The target was a KTSC domain-containing protein from an Acidobacteriota bacterium.

Target sequence: MRLGTVTGSSLIKKVGFLGSQASQGTLRIEFYDTTLDFQKVPYQILRGLVTAKDKSAYYFKHIYGKFDYKEI

Starting nanobody (VHH) binder, numbered sequentially along the chain: QVQLVESGGGLVQTGGSLRLSCAASGRTSSIAAVGWFRQAPGKEREFVSSIRWDDGRTFYANSVKGRFTISRDNAKNTVYLQMNSLKAEDTAVYYCAARRNLPGMRSHPRFYDYWGQGTQVTVSS

Structure prediction before any mutation:
């Protein structure tokens, strides 16, 4: 999975996505001290995260507690 | 709701030791992890250590690794921070914090839902 560096967040360093743009996939979020794979995430969640001005707020509103996950 | 009360702070000389306690009460079954943070005057609150409730895994900031040990009792309601080889830079208010959910950054205060009032640790040279 390729990870892209994001800017404008004190929490999130990199994000990546593996899956179909038309459905769901694995969203990898690399925080500064933890990396998590969120399962069965719609592609629009990735796009929202990448385009959000406040990526930390987006994470807490749309991702946190919403999907099953695995710690890498 | 979870309530956290710290105790064990005080004045100690460089090289000395202190043991902090964090007593949790209320809906303690909702706790996923407990951490210690500290804040010196004029500085931001910084991560010290944490312990996961599910498997007992512990984590430490690099500045305290090898000197501090986090643990909890078998009743799962009290967490301890054993602080050895104390230095002047360890002087701060120490806060106990609890989080209900594990996904996210381990060391950032934003992921912690409940906070104690703090206990002062002062290390004199």
């Amino acid at each position: 999975m390729r990870l892209g560096t994001v800017t404008g967040s004190s929490l999130i360093k990199k994000v990546g996505f593996l899956g179909s743009q038309a459905s769901q996939g694995t969203l990898r979020i690399e925080f500064y001290d933890t990396t998590l794979d969120f399962q069965k995430v719609p592609y629009q969640i990735l796009r929202g995260l990448v385009t959000a001005k406040d990526k930390s707020a987006y994470y807490f509103k749309h991702i946190y507690g919403k999907f099953d996950y695995k710690e890498i | 709701q979870v309530q956290l009360v710290e105790s064990g702070g005080g004045l100690v000389q460089t090289g000395g030791s202190l043991r902090l306690s964090c007593a949790a009460s209320g809906r303690t079954s909702s706790i996923a992890a407990v951490g210690w943070f500290r804040q010196a005057p004029g500085k931001e609150r910084e991560f010290v250590s944490s312990i996961r409730w599910d498997d007992g895994r512990t984590f430490y900031a690099n500045s305290v690794k090898g000197r501090f040990t986090i643990s909890r009792d078998n009743a799962k309601n009290t967490v301890y921070l054993q602080m050895n080889s104390l230095k002047a830079e360890d002087t701060a208010v120490y806060y106990c914090a609890a989080r209900r959910n594990l996904p996210g950054m381990r060391s950032h205060p934003r992921f912690y839902d409940y906070w104690g009032q703090g206990t002062q640790v002062t290390v004199s040279s």

All structures and outcomes described here were predicted computationally, and none was measured in an experiment.

The first candidate carried Gly104Ser in the binder's CDR3 loop, where the glycine only grazed the target's Phe31, Thr34, Leu36 and Tyr59. The swap severely impaired predicted binding, and the nanobody could no longer be placed reliably on the target. Glycine probably let the loop lie close to this surface, or bend in a way that serine could not.

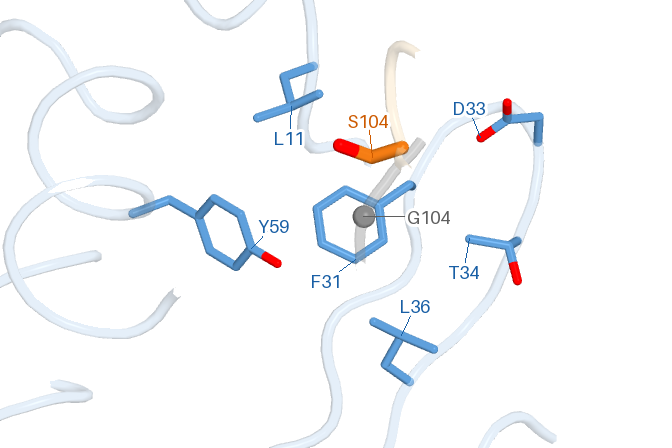
Gly104Ser beside the target's Phe31, Thr34, Leu36 and Tyr59, with the old residue in gray, the new in orange and target residues in blue. Here and below, any dashes link polar atoms that lie close in one sampled model; the description keeps to bonds found in a majority of the models.

The second candidate combined Met105Trp and Arg106Tyr in CDR3. The methionine lay against the target's Leu11, Phe31, Tyr32 and Asp33, while the arginine hydrogen-bonded to that aspartate and formed a salt bridge with target Glu71. Once both swaps were in the sequence, predicted affinity was lower. Tryptophan kept the methionine's partners and added a hydrogen bond to Asp33, but tyrosine lost the salt bridge and the bond to the aspartate's backbone. Binder Asn101 and Pro103 also lost contacts with target Tyr64. These losses plausibly outweighed the gain, although neither swap could be blamed individually.

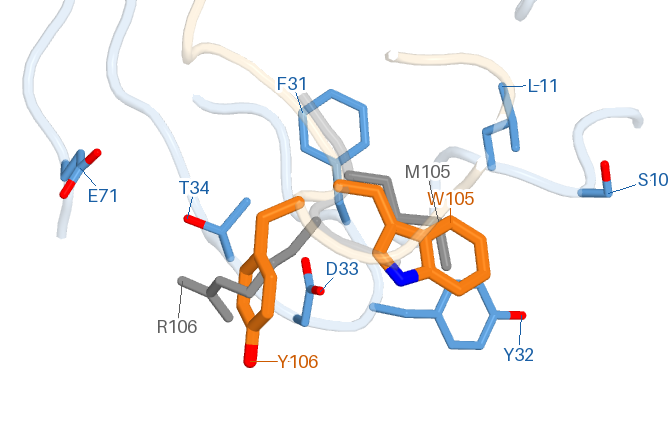
Met105Trp and Arg106Tyr with the target's Leu11, Phe31, Tyr32, Asp33 and Glu71.

Pro103Arg and Met105Ile were then introduced together. The proline, also in CDR3, rested against the target's Phe38, Tyr64 and Tyr69 and made a backbone hydrogen bond to Tyr59, while the methionine covered the patch around target Phe31. Under this pair, computed affinity fell sharply, and no dependable binding mode emerged. A long cationic side chain or a branched isoleucine may have fitted poorly, but their effects could not be separated.

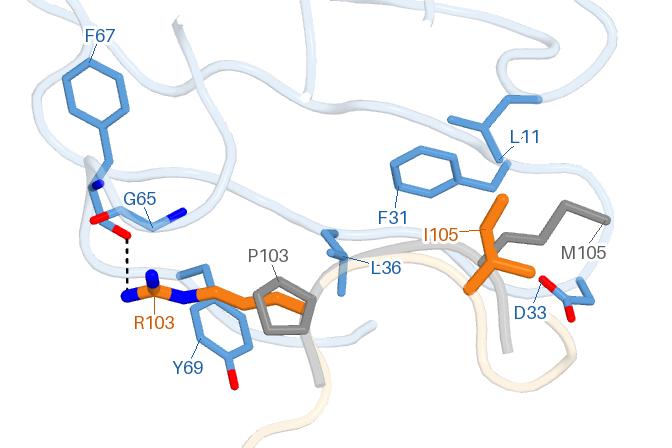
Pro103Arg and Met105Ile near the target's Leu11, Phe31, Leu36 and Tyr69.

Arg110Phe replaced a CDR3 arginine that leaned on the target's Phe60. Introduced into the starting sequence, still the best design so far, it impaired predicted binding and left the arrangement of the complex uncertain. Pairing two aromatic rings was chemically plausible, and the contacts offered no explanation for the decline.

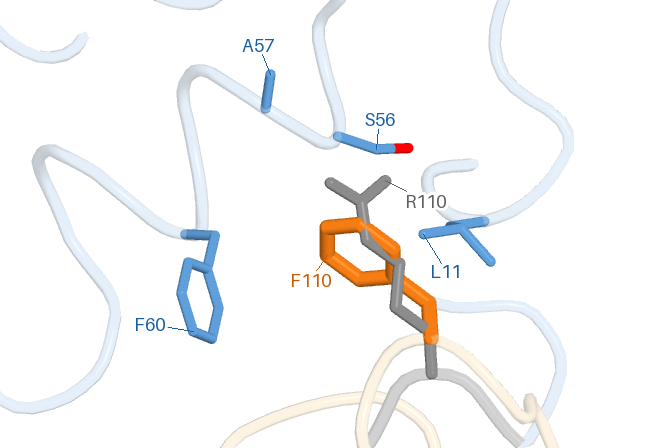
Arg110Phe alongside the target's Leu11, Ser56, Ala57 and Phe60.

Pro103Val changed only the proline lying among the target's Phe38, Tyr64 and Tyr69. With valine in the sequence, predicted affinity was higher, and this candidate became the best design so far. Valine retained those aromatic partners and the backbone bond to target Tyr59, and also reached target Leu36. The added hydrophobic contact may have helped in this setting, even though binder Arg106 lost its salt bridge to target Glu71.

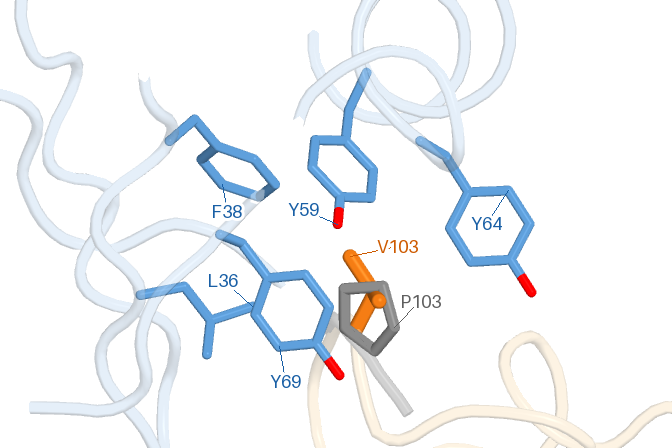
Pro103Val among the target's Leu36, Phe38, Tyr59, Tyr64 and Tyr69.

On this background, Asn101Ser shortened a CDR3 residue that both lay against the target's Tyr64 and hydrogen-bonded to it. Under the swap, modelled affinity went down. Serine made no lasting contact with the target, and binder Val103 lost its backbone bond to target Tyr59. The shorter side chain probably lacked the reach to hold Tyr64.

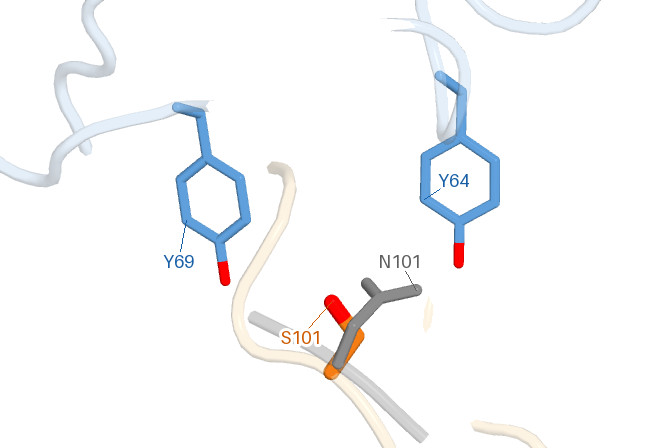
Asn101Ser next to the target's Tyr64 and Tyr69.

Arg106Ser altered a residue that still rested on the target's Asp33 and shared hydrogen bonds with it. Swapped into the best design so far, serine greatly weakened predicted binding, and no trustworthy complex was obtained. Because the salt bridge to target Glu71 was already absent, the arginine's value seemed to extend beyond that charge pair to its grip on the aspartate.

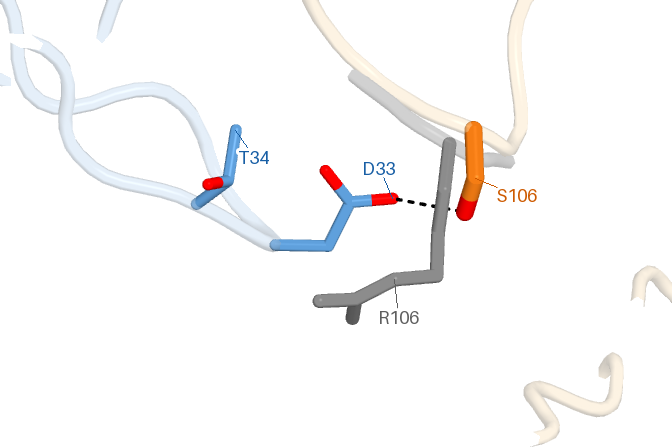
Arg106Ser beside the target's Asp33 and Thr34.

The next candidate paired Leu102Asp with Phe111Tyr, both in CDR3. The leucine brushed the target's Leu36 and Tyr69, whereas the phenylalanine sat against the target's Leu11, Tyr59 and Phe60. Once both were replaced, predicted affinity was much lower and the binder's position was unresolved. Each swap brought a polar group toward a largely hydrophobic surface, where shedding water is costly, so either could have been responsible.

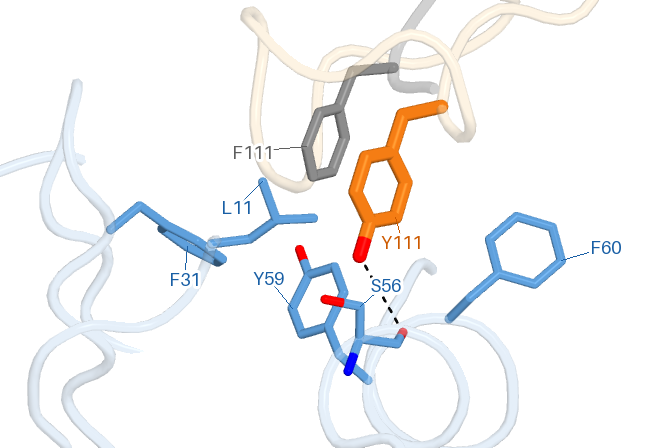
Phe111Tyr with the target's Leu11, Phe31, Tyr59 and Phe60.

His108Gly removed a CDR3 side chain whose one partner was the target's Leu11. Under this swap, computed affinity dropped steeply, with no reliable placement of the nanobody. Besides uncovering the leucine, glycine may have made the loop too flexible to present its neighbouring residues.

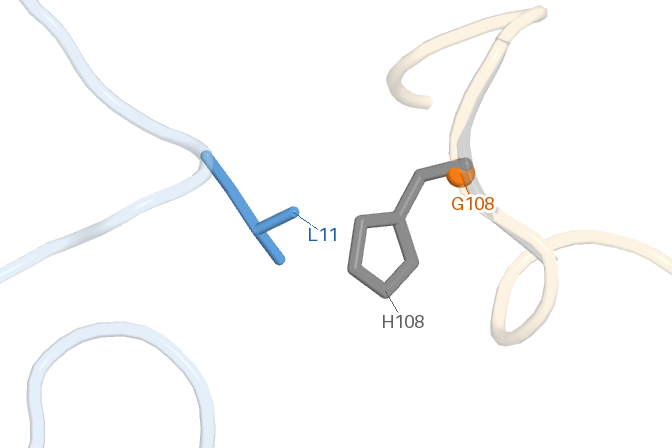
His108Gly, superimposed on the earlier design's pose, beside the target's Leu11.

Val103Glu and Asp113Asn came together in CDR3. The valine contacted the target's Leu36, Phe38, Tyr59, Tyr64 and Tyr69, while the aspartate only skimmed Tyr64. The pair boosted predicted binding, and both swaps were carried forward. Glutamate kept the backbone bond to Tyr59, lay against Tyr64 and Tyr69, and added a hydrogen bond to the backbone of target Gly65. Binder Asn113 bonded to target Tyr64, and the backbone of binder Leu102 to target Tyr69. These new hydrogen bonds probably compensated for the reduced hydrophobic contact, although the credit could not be divided between the swaps.

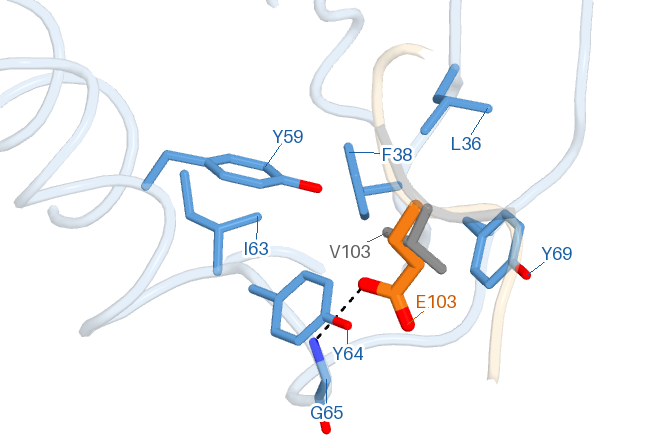
Val103Glu among the target's Phe38, Tyr59, Tyr64, Gly65 and Tyr69.

Asp55Thr was next combined with Asn101Ser. The aspartate, in CDR2, had no persistent target partner, and the asparagine still held the target's Tyr64. With both swaps present, expected affinity was lower. Threonine likewise found no partner, serine bonded to target Tyr69 instead, and binder Phe111 lost a contact with target Phe31. Given the earlier result for Asn101Ser alone, releasing Tyr64 was the likeliest cause.

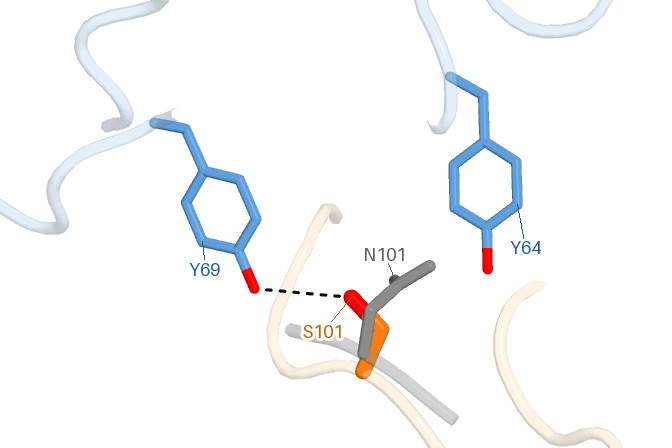
Asn101Ser shown with the target's Tyr64 and Tyr69.

Gly104Met placed a long, nonpolar side chain where glycine lightly met the target's Phe31, Thr34, Leu36 and Tyr59. Under this swap, predicted affinity went far down, and the model settled on no convincing complex. Since small, polar serine had behaved similarly, the obstacle appeared to be space or backbone geometry rather than polarity.

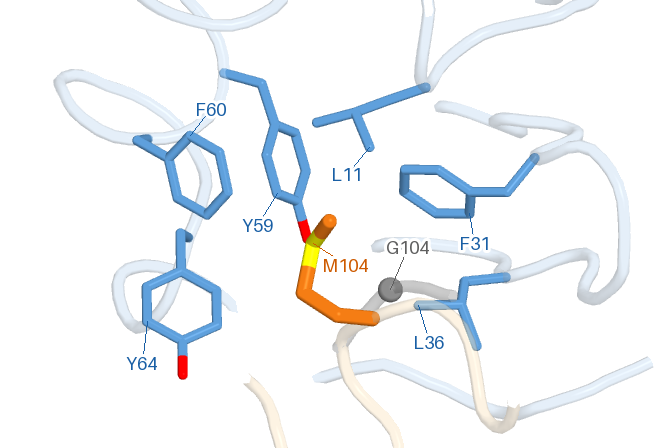
Gly104Met near the target's Leu11, Phe31, Leu36 and Tyr59.

Another candidate joined Gly104Met to Ser107Asn, changing the same glycine along with a CDR3 serine that bonded to the target's Asp33 through both backbone and side chain. Together they badly impaired modelled binding and left the interface undefined. Methionine alone had already done as much, so little could be learned about the asparagine.

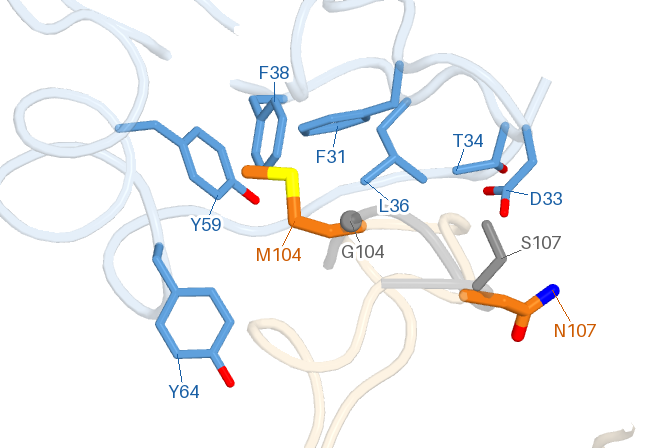
Gly104Met and Ser107Asn, overlaid on the earlier design's pose, with the target's Phe31, Asp33, Leu36 and Tyr59.

Glu103Thr exchanged the glutamate that lay along the target's Tyr64 and Tyr69 and bonded to Tyr59 and Gly65. Once threonine was in place, predicted affinity was far lower, and its contacts could not be assigned with confidence. It was probably too short to reach the Gly65 backbone, although that hardly explained so large a drop, since similarly shaped valine had been accommodated earlier.

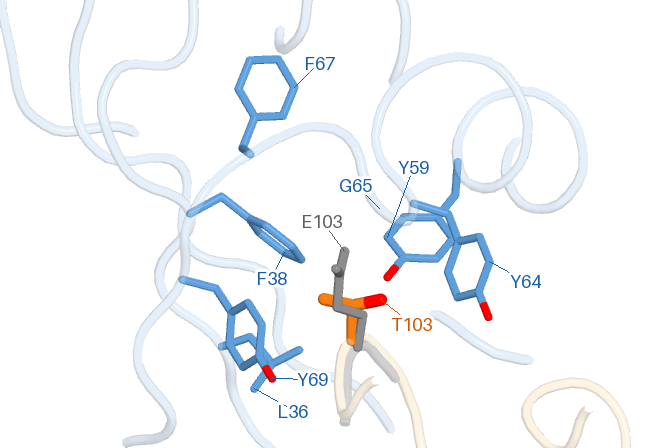
Glu103Thr beside the target's Tyr59, Tyr64, Gly65 and Tyr69.

In CDR2, Arg52Phe replaced an arginine that formed a salt bridge with the target's Glu71. Under this swap, computed affinity went up, making the candidate the best design so far. Phenylalanine itself made no stable target contact, but binder Arg57 and Arg106 both now paired with Glu71. Arg106 also settled against target Thr34, while binder Phe111 lost contact with target Phe31. The benefit therefore seemed indirect, with the removal of one arginine perhaps allowing two others to approach the same carboxylate.

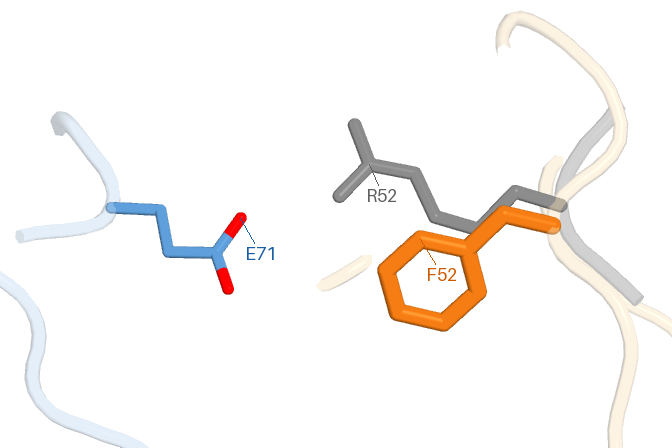
Arg52Phe and the target's Glu71.

Met105Val altered the side chain spanning the target's Leu11, Phe31, Tyr32 and Asp33. Swapped into the best design so far, valine sharply reduced predicted binding, and no credible bound structure resulted. A short, branched residue probably could not follow this patch as flexible methionine did, a reading compatible with the earlier candidate containing isoleucine.

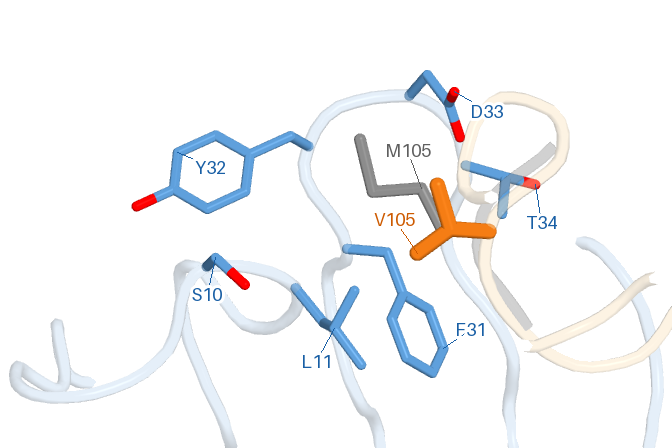
Met105Val, superimposed on the earlier design's pose, with the target's Leu11, Phe31, Tyr32 and Asp33.

Glu103Asn replaced a glutamate that by now contacted the target's Phe38, Tyr64 and Tyr69 while bonding to the Gly65 backbone. With asparagine in the sequence, modelled affinity was lower. The new residue stayed against both tyrosines and made backbone hydrogen bonds to target Tyr59 and Tyr69, but reached neither Phe38 nor Gly65. Polarity apparently did not suffice without the glutamate's length or charge.

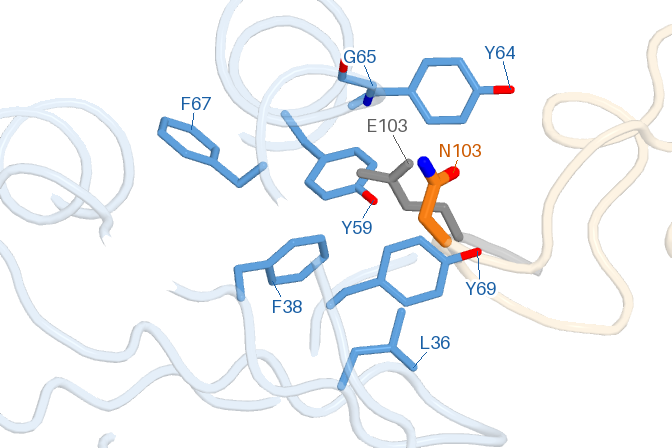
Glu103Asn among the target's Phe38, Tyr59, Tyr64, Gly65 and Tyr69.

Glu103Tyr put an aromatic ring in place of the same glutamate, between the target's aromatic residues and Gly65. Under this swap, predicted affinity fell a long way. Tyrosine nevertheless contacted the target's Phe38, Tyr64, Gly65 and Tyr69, and bonded to Tyr59 and the backbone of Phe67. The hydrogen bond to Gly65 disappeared, and binder Phe111 parted from target Tyr64. The bulky ring may have disturbed the loop's seating, but the contacts did not account for the size of the decline.

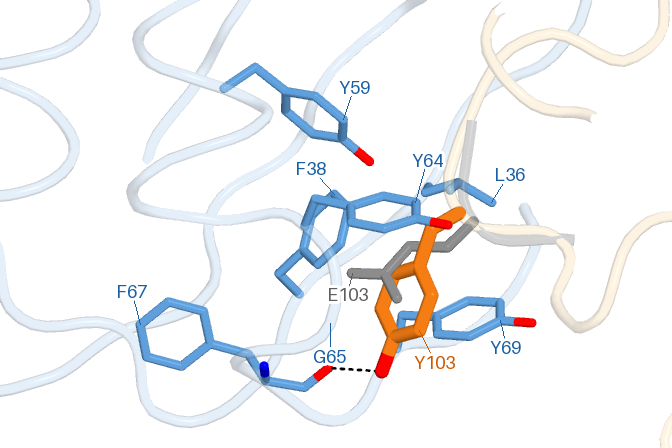
Glu103Tyr with the target's Phe38, Tyr64, Gly65, Phe67 and Tyr69.

Ser107Ala changed the CDR3 serine whose backbone and side chain both hydrogen-bonded to the target's Asp33. Swapped into the best design so far, alanine greatly impaired predicted binding, and the nanobody's position on the target became uncertain. Alanine differs from serine only in lacking the hydroxyl, so that group's bond to the aspartate probably helped to anchor the loop.

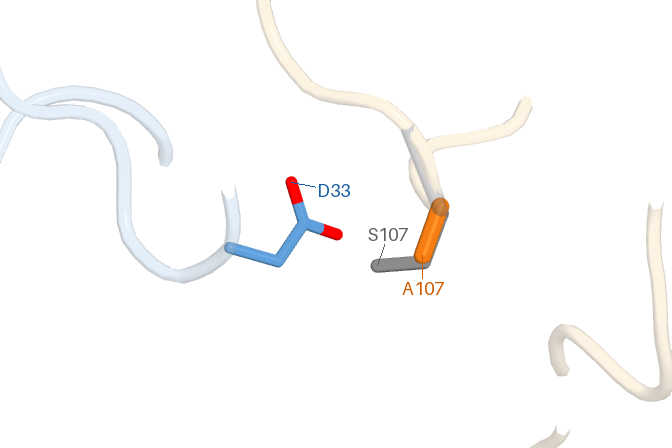
Ser107Ala, overlaid on the earlier design's pose, beside the target's Asp33.

The best design overall differed from the start by Arg52Phe, Pro103Glu and Asp113Asn. It was predicted to bind far better than the starting nanobody, and its interface was modelled with confidence.

Final sequence: QVQLVESGGGLVQTGGSLRLSCAASGRTSSIAAVGWFRQAPGKEREFVSSIFWDDGRTFYANSVKGRFTISRDNAKNTVYLQMNSLKAEDTAVYYCAARRNLEGMRSHPRFYNYWGQGTQVTVSS

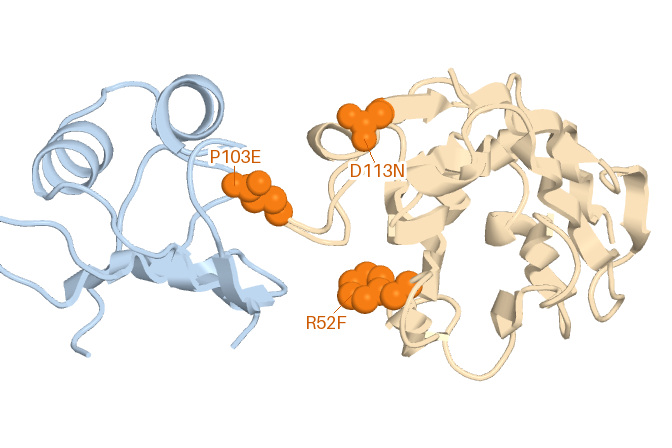
The whole final complex, with the target in pale blue, the binder in pale orange and side chains differing from the start as orange spheres.

Taken together, the predictions favored a binder whose CDR3 carried most of the interface. Met105, His108 and Phe111 of the binder covered the hydrophobic surface around target Leu11, and Arg110 was preferred to phenylalanine beside target Phe60. Binder Arg106 and Ser107 supplied hydrogen bonds to target Asp33, while Asn101 had the reach to engage target Tyr64. At binder position 103, glutamate, which arrived with Asn113, fared best, probably because it could lie along the target's aromatic rings and still bond to the Gly65 backbone. Target Glu71 was best served by binder Arg57 and Arg106, with phenylalanine rather than arginine at position 52.

The predictions disfavored both side chains tried in place of binder Gly104, shorter residues at positions 101, 105, 106 and 108, loss of the Ser107 hydroxyl, and threonine, asparagine or tyrosine in place of Glu103. Added polarity at positions 102 and 111 was also unfavorable, although it was examined only as a pair. What this target appeared to want was a closely fitting loop, with flexible nonpolar cover for its hydrophobic patch and polar side chains of the length needed to reach their partners.